# Designing a minibinder for ribosomal RNA methyltransferase H

An exposed leucine, with an arginine right beside it, sits midway along a helix of ribosomal RNA large subunit methyltransferase H from Thermodesulfobacteriota. This helix and its neighboring loops form the site for an 87-residue minibinder. Every structure and binding verdict here is a computed prediction, not a measurement.

Target sequence: MYRLKIISVGKLKKNYYLDAIAHYAKMLKPVVRIDVQNVKDCPRAEGAQRKRLESLRILEKVGPKDTLVALHETGKLFTSLDFASFLRPLLENPVGECCFVIGGALGLSPELLARSQVQLSLSPLTMPHELAQVVLYEQLFRATTIMAGRTYHY

Starting binder: SEEIRLEKAKDAVELLILELKYILKKVAFENEDNREAREEVEEILEKLNALLEQLEAAESVGEVEEIKAKFEKVEKIGKKVIEKWKQ

Structure prediction before any mutation:
């Protein structure tokens, strides 16, 4: 059984996002244990301070041996096959866990991005952070299906 | 407002706490026997945690301003320690 963490700023509030995530989480459950952690947002802080505080709250949840994958719109783009190939060694790491991190409304701090092993882009298009989490779950399911040698509908 | 000023003060203290905790994690990962760094960081963290608790218990603007003045002194020291052990 594989393990990974998803660490995000704030909680999902909209039922349609929660329902979509629950769907993919159920399908992922036999293959990977996902540790979902939410950190407090900082809506009263401004600009760089908000990014910095929220990002440090994320980093507190990241272990010293964990692989940090930061979701960032200008990060690396993958095909479905390449994402599966990228994910496999991260899930097979016996020492640390793969941590996917999703920033709040203002995004991730430059310091967190610089410390991440990989910056992942789900799309060059801007999307709400709640939708990005849904997309991440779907892509994790798709990648694990590919890793198992199963056909997933294109 | 007074509530916003209190929350901003708490956020500032927490920010420095989290920066120092990150330094402590980094130092422990690279060299578990770096006693100097650990002791310097832990001493500051104790002071900052106490200040955060005082802010959470504060009941007046005067109390908040006194705590903020104490934080400013500890903050200067904390930033120097972060710079010293930052790589």
């Amino acid at each position: 059984m594989y393990r990974l963490k998803i660490i995000s700023v704030g909680k999902l509030k909209k039922n349609y996002y929660l329902d979509a995530i629950a769907h993919y989480a159920k399908m992922l459950k036999p293959v990977v244990r996902i540790d979902v952690q939410n950190v407090k947002d900082c809506p009263r802080a401004e600009g760089a301070q908000r990014k910095r505080l929220e990002s440090l709250r994320i980093l507190e949840k990241v272990g010293p041996k964990d692989t940090l994958v930061a979701l960032h719109e200008t990060g690396k783009l993958f095909t479905s096959l390449d994402f599966a190939s990228f994910l496999r060694p991260l899930l097979e790491n016996p020492v640390g866990e793969c941590c996917f991190v999703i920033g709040g409304a203002l995004g991730l701090s430059p310091e967190l991005l610089a410390r991440s092993q990989v910056q992942l882009s789900l799309s060059p298009l801007t999307m709400p952070h709640e939708l990005a989490q849904v997309v991440l779950y779907e892509q994790l399911f798709r990648a694990t299906t590919i890793m198992a040698g199963r056909t997933y509908h294109y | 407002s007074e509530e916003i000023r209190l929350e901003k003060a708490k956020d500032a203290v927490e920010l420095l706490i989290l920066e120092l905790k990150y330094i402590l994690k980094k130092v422990a990962f690279e060299n578990e026997d770096n006693r100097e760094a650990r002791e310097e960081v832990e001493e500051i963290l104790e002071k900052l945690n106490a200040l955060l608790e005082q802010l959470e218990a504060a009941e007046s603007v005067g109390e908040v301003e006194e705590i903020k003045a104490k934080f400013e002194k500890v903050e200067k020291i904390g930033k120097k320690v972060i710079e010293k052990w930052k790589q």

The leucine is the target's Leu53, part of a helical face that includes Arg52, Leu56, Arg57 and Glu60. The binder lays its first helix along this face. Each step makes one or two swaps in the working design, the best binder so far, and is judged against it.

## Along the binder's first helix

Could Ile4→Glu boost predicted binding? Ile4, near the binder's N-terminus, only grazes the target's loop residue Arg44.

No, binding likely stays level, and Ile4 remains. The glutamate also just grazes Arg44, forming no salt bridge despite its opposite charge.

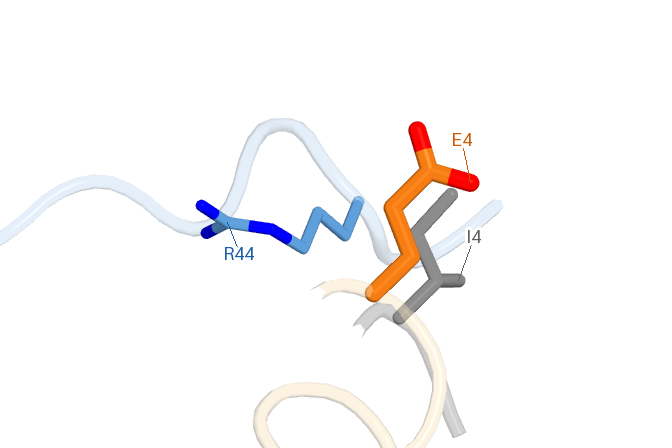
Ile4→Glu beside Arg44, with the old side chain in gray, the new one in orange and target residues in blue. Dashes in these pictures mark polar contacts in a single prediction; only those that persist from model to model count as bonds in the text.

Is predicted binding preserved with Leu15→Glu and Leu18→Tyr together? Leu15 packs against the target's Arg52 and Leu53, and Leu18 against its Leu56 and Arg57.

No, it falls sharply, and both leucines stay. The variant has no reliable bound pose. A charge in a greasy contact or an oversized ring could each do harm, and this step cannot separate them.

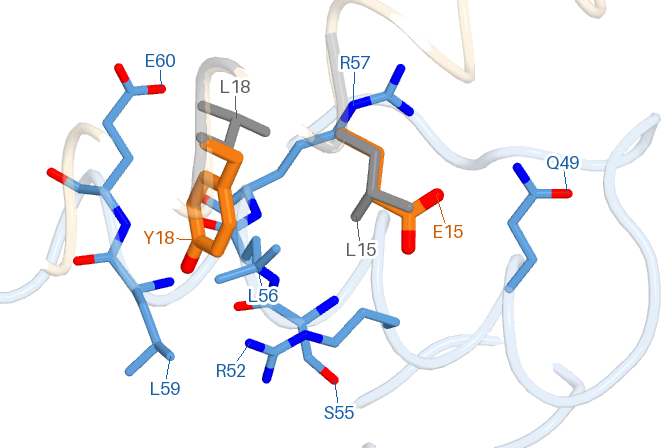
Leu15→Glu and Leu18→Tyr, laid onto the earlier design's pose, near target Arg52, Leu56 and Arg57.

Does Lys21→Arg enhance predicted affinity, reduce it or leave it unchanged? Lys21 forms a salt bridge with the target's Glu60.

It greatly enhances predicted affinity, and Arg21 joins the working design. Arginine keeps the bridge and also packs against Glu60, as the binder's Leu18 now does too. Its broad, flat guanidinium group probably offers more contact surface than lysine's small amino tip.

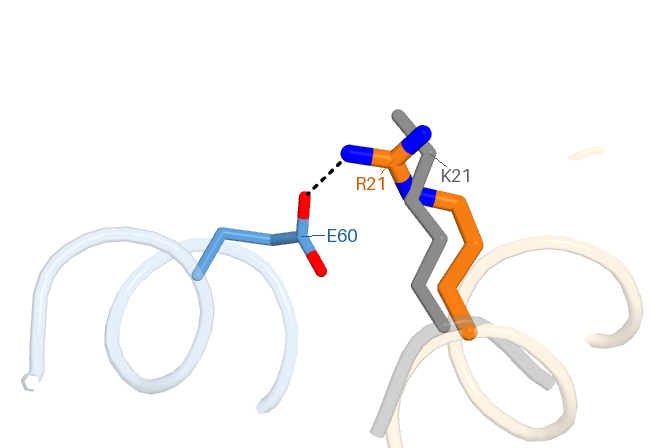
Lys21→Arg beside target Glu60.

Could Asp11→Tyr with Arg21→Lys strengthen modelled binding? In the working design, Asp11 rests on the target's Leu53, while Arg21 both bridges to and lies against Glu60.

No, binding likely holds about level, so neither swap is kept. Tyr11 reaches the target's Cys42, Arg44 and Ala45 as well as Leu53, but Lys21 scarcely meets Glu60. A gain at one end may offset a loss at the other, though the tyrosine is never tried alone.

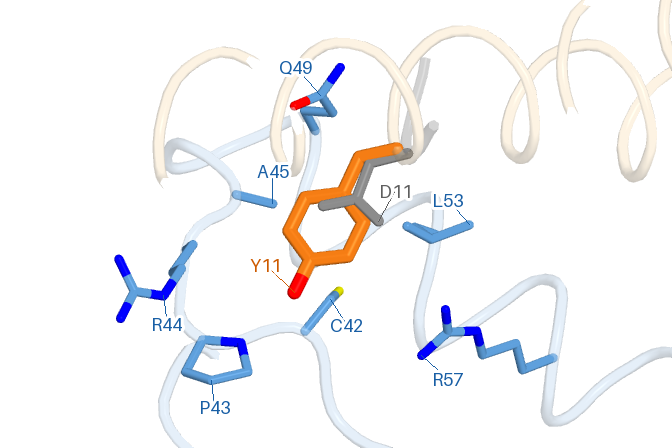
Asp11→Tyr near target Cys42, Arg44, Ala45 and Leu53.

Does predicted binding survive Glu7→Ala combined with Leu18→Tyr? Glu7 brushes the target's Arg44, and Leu18 sits against its Leu56, Arg57 and Glu60.

No, it is greatly reduced, and both swaps are dropped. No dependable pose emerges. The tyrosine is the likelier cause, since it replaces the better-packed residue and also features in the earlier loss, but again it has a partner.

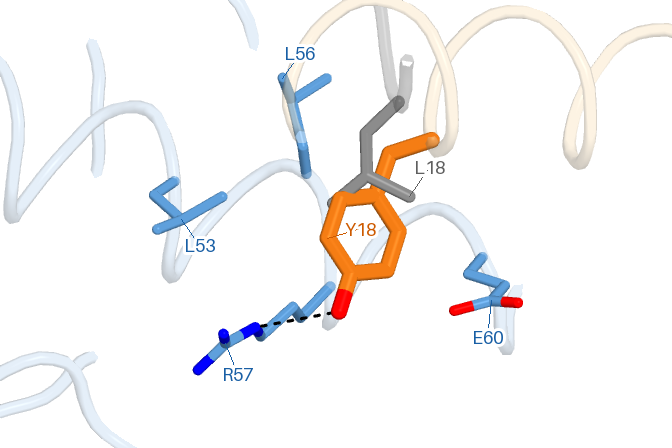
Leu18→Tyr near target Leu53, Leu56, Arg57 and Glu60.

Is Leu18→Phe alone predicted to be enhancing, reducing or neutral? It changes the same binder contact with the target's Leu56, Arg57 and Glu60.

It is strongly affinity-reducing in the prediction, so Leu18 stays. The model cannot place this variant with confidence. Phenylalanine is hydrophobic and lacks tyrosine's hydroxyl, which points to shape: a rigid ring apparently does not fit where the smaller, branched leucine does.

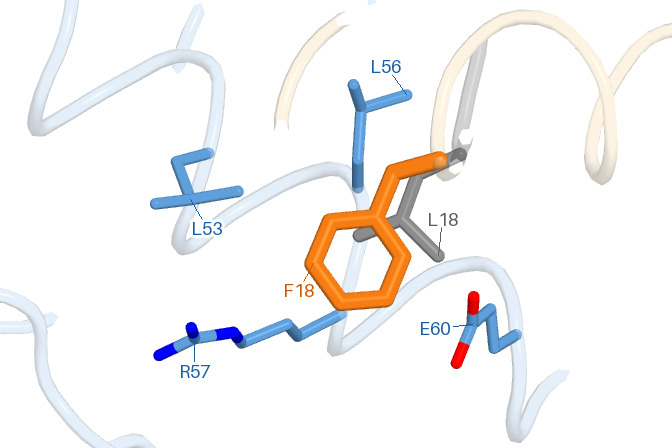
Leu18→Phe near target Leu53, Leu56, Arg57 and Glu60.

## The interface rim and the binder's third helix

Could Ile4→Glu raise predicted affinity now that Arg21 is present? In this design, Ile4 has no consistent contact with the target.

No, affinity likely stays about the same, and the swap is set aside. Glu4 makes no lasting contact either. The binder's Asp11 gains a salt bridge to the target's Arg44, without evident benefit.

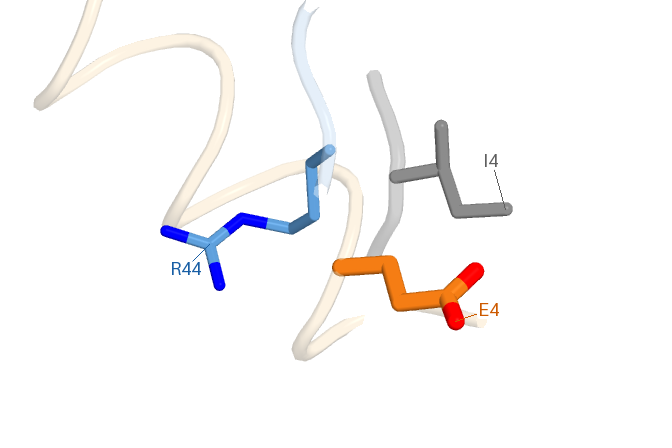
Ile4→Glu near target Arg44.

Is modelled binding preserved with Asp11→Asn and Lys79→Asn? Asp11 lies against the target's Leu53, while Lys79, on the binder's third helix, has no regular contact with the target.

It is preserved and much improved in the model, and both swaps enter the working design. Asn11 still lies against Leu53, and Asn79 stays out of the interface.

The contacts change elsewhere. The binder's Tyr22 gains packing on the target's Leu56, and its Glu32 bridges to the target's Lys65. The binder's Lys25 trades hydrogen bonds with the backbone of target Leu59 and Val62 for a salt bridge to Glu60. A neutral amide may sit more comfortably on a leucine and let the helix settle differently, but neither swap can be credited alone.

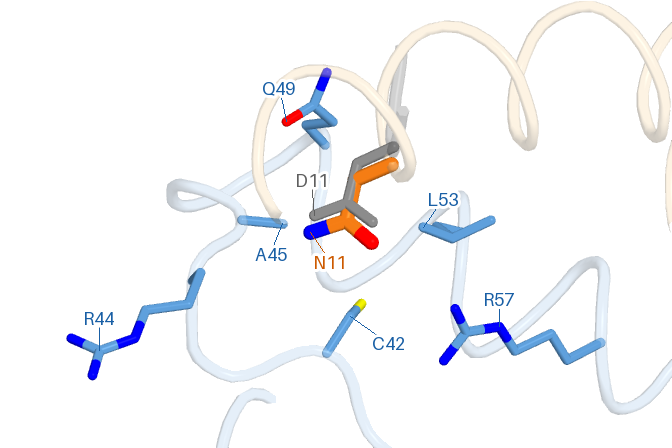
Asp11→Asn near target Arg44, Leu53 and Arg57.

## Facing the target's central helix

Where does Glu19→Ala fall in the prediction: enhancing, reducing or neutral? Glu19 forms a salt bridge with the target's Arg52 and packs against its Leu56.

It is predicted to be neutral, and Glu19 is retained. Alanine only skims those residues, while the binder's Leu15 picks up a contact with the target's Gln49. The bridge seems dispensable, perhaps because exposed charges pair with water nearly as well as with each other.

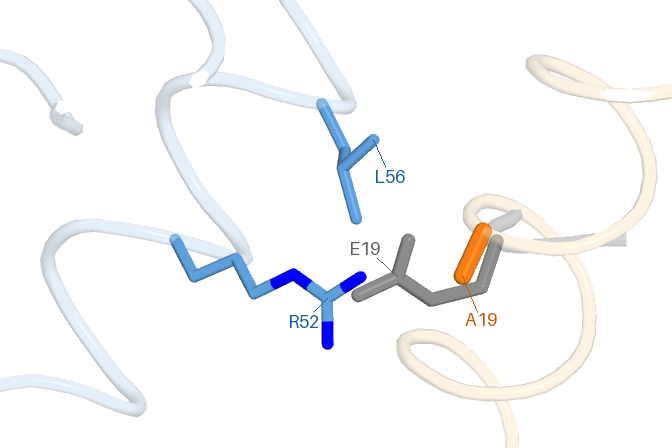
Glu19→Ala beside target Arg52 and Leu56.

Could Tyr22→His improve predicted binding? Tyr22 covers the target's Leu56 and Leu59.

No, it likely weakens binding a great deal, and Tyr22 stays. Histidine makes only glancing contact with the target's Arg52 and Leu56, and the binder's Phe29 and Glu32 both lose hold of the target's Lys65. The smaller, more polar ring probably covers the leucines poorly, loosening this end of the helix.

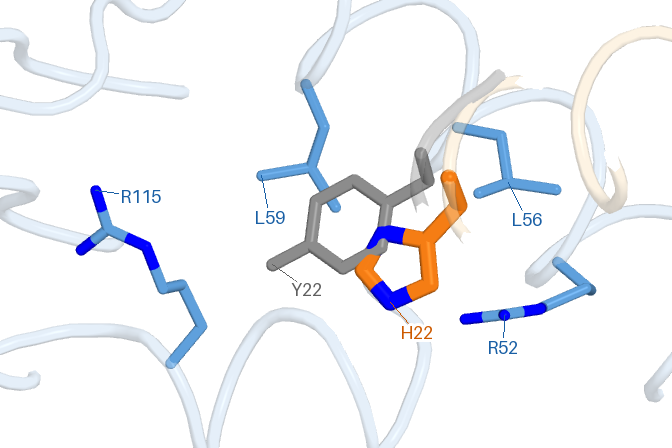
Tyr22→His near target Arg52, Leu56, Leu59 and Arg115.

Is predicted binding maintained with Glu14→Gln and Leu15→Gln? Both original residues pack on the target's Leu53; Glu14 also bridges to its Arg57, and Leu15 leans on its Arg52.

No, it drops steeply, and the pair is discarded. The model finds no convincing pose. One swap removes a charge and the other makes a hydrophobic contact polar, so either could be responsible.

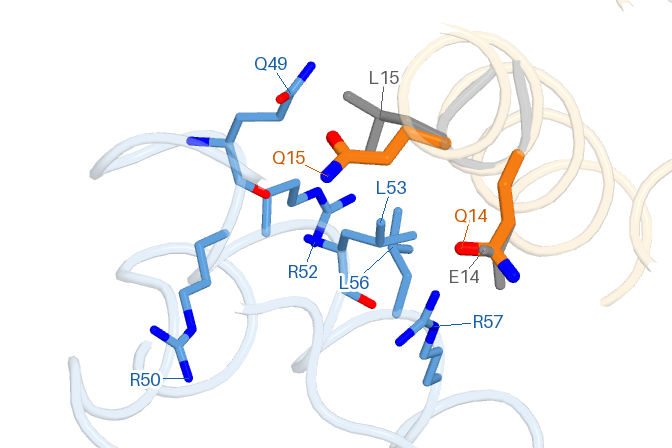
Leu15→Gln and Glu14→Gln, laid onto the earlier design's pose, near target Arg52, Leu53 and Arg57.

Are Glu14→Gln and Lys25→His together predicted to enhance, reduce or preserve affinity? Glu14 rests on the target's Leu53 and pairs with its Arg57, while Lys25 pairs with its Glu60.

They are expected to reduce it severely, and neither is kept. The pose is again uncertain. Glutamine and a mostly neutral histidine would give up both salt bridges. Gln14 is common to this loss and the previous one, which is suggestive without isolating it.

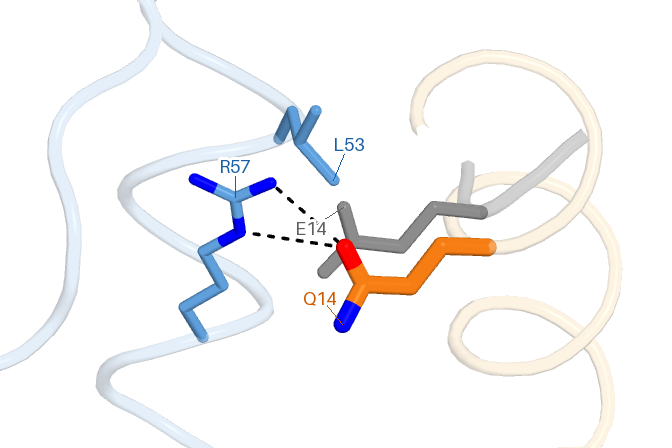
Glu14→Gln beside target Leu53 and Arg57.

## Charged and hydrophobic positions across the binder

Could Lys84→Arg boost computed binding? Lys84 lies on the binder's third helix, with no stable contact to the target.

No, binding likely remains level, and Lys84 stays. Arg84 finds no partner either. The exchange that helps at position 21 presumably needs a target residue within reach.

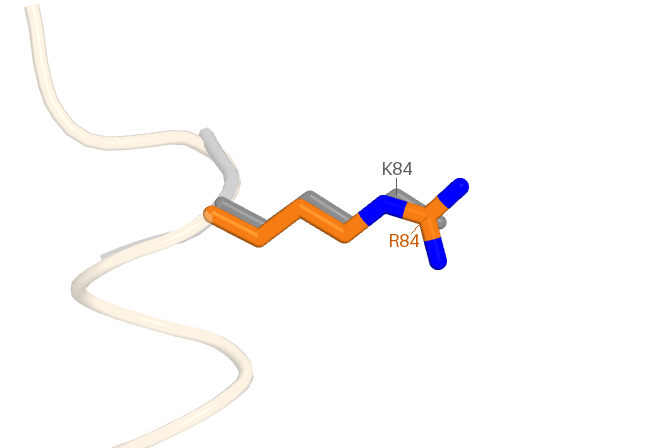
Lys84→Arg, with no target residue close enough to be drawn.

Does predicted binding hold up under Glu14→Lys alone? Glu14 sits on the target's Leu53 and is salt-bridged to its Arg57.

No, it declines sharply, so Glu14 remains. No trustworthy pose is found. Lysine would turn attraction to Arg57 into repulsion. Together with the glutamine variants, this suggests that the position needs a negative charge.

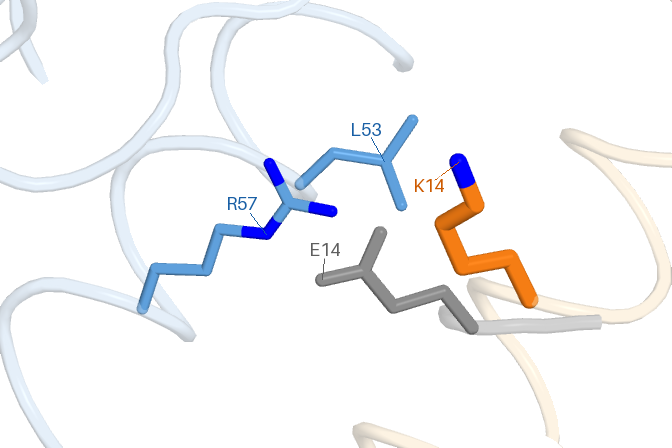
Glu14→Lys beside target Leu53 and Arg57.

Does the prediction class Lys8→Glu as enhancing, reducing or neutral? Lys8 makes only slight contact with the target's Arg44.

It is predicted to be strongly reducing, and Lys8 is kept. Glu8 has no steady partner, the binder's Ile4 leaves Arg44, and its Tyr22 leaves the target's Leu56. The binder's Lys25 reverts from the Glu60 bridge to its earlier backbone hydrogen bonds. Repulsion from the target's nearby Glu46 might shift the helix, but the contacts at position 8 do not explain so large a loss.

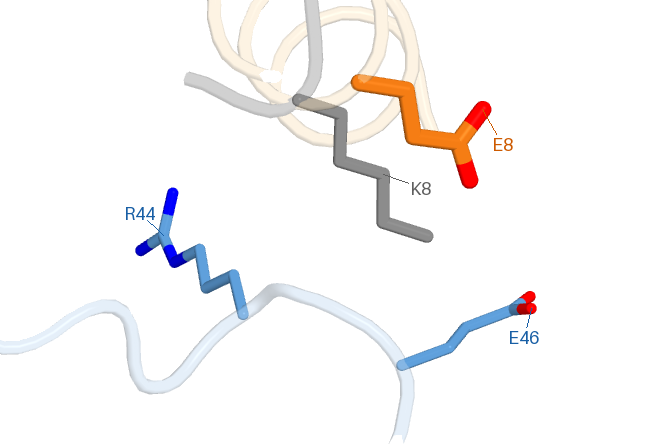
Lys8→Glu near target Arg44 and Glu46.

Could Leu15→Lys increase predicted affinity? Leu15 nestles against the target's Arg52 and Leu53.

No, it likely lowers affinity greatly, and Leu15 stays. The variant has no well-defined pose. Lysine brings a positive charge next to Arg52, but variants with glutamate and glutamine here also fare badly, albeit alongside other swaps. Lost hydrophobic packing is the explanation that fits all three.

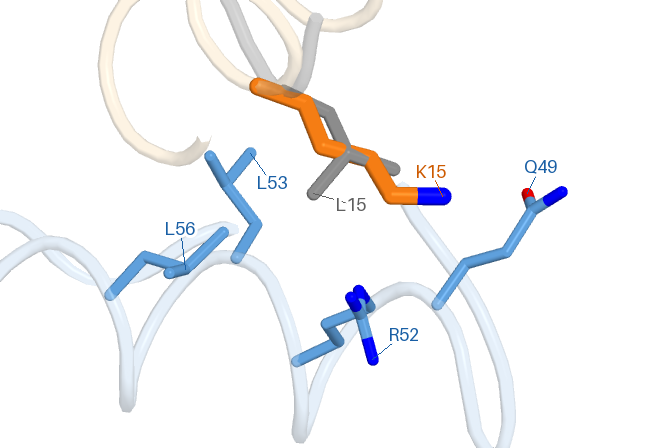
Leu15→Lys near target Gln49, Arg52, Leu53 and Leu56.

## What the target wants

The best design carries Asp11→Asn, Lys21→Arg and Lys79→Asn. It is predicted to bind far better than the starting binder, with a confidently modelled interface.

Best binder: SEEIRLEKAKNAVELLILELRYILKKVAFENEDNREAREEVEEILEKLNALLEQLEAAESVGEVEEIKAKFEKVEKIGNKVIEKWKQ

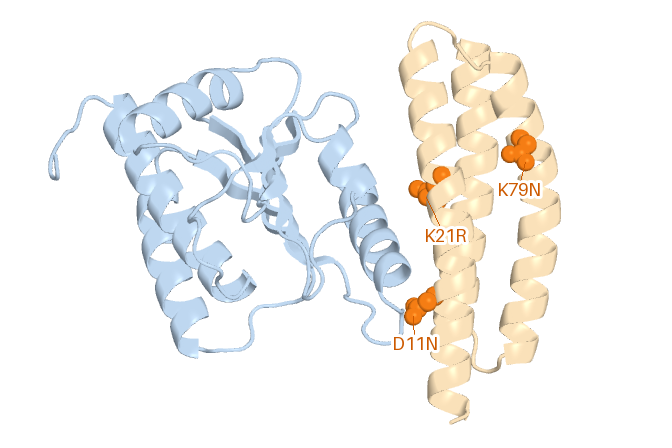
The whole final complex, with the target in pale blue, the binder in pale orange and side chains that differ from the start as orange spheres.

The predictions favor a binder helix that covers the target's exposed leucines. That means leucine at binder position 15 against Arg52 and Leu53, leucine at 18 against Leu56, Arg57 and Glu60, and tyrosine at 22 over Leu56 and Leu59.

Around this core they favor matched charges: the binder's Glu14 facing the target's Arg57, and arginine in preference to lysine at 21, facing Glu60. Asn11 and Asn79 are supported only as a pair, and the binder's Lys25, Phe29 and Glu32 make contacts whose separate worth is untested. Binder positions 4, 19 and 84 tolerate the swaps tried.

The predictions argue against aromatic rings at 18, polar or charged side chains at 15, histidine at 22, and charge reversal at 14 or 8, even though Lys8 hardly touches the target.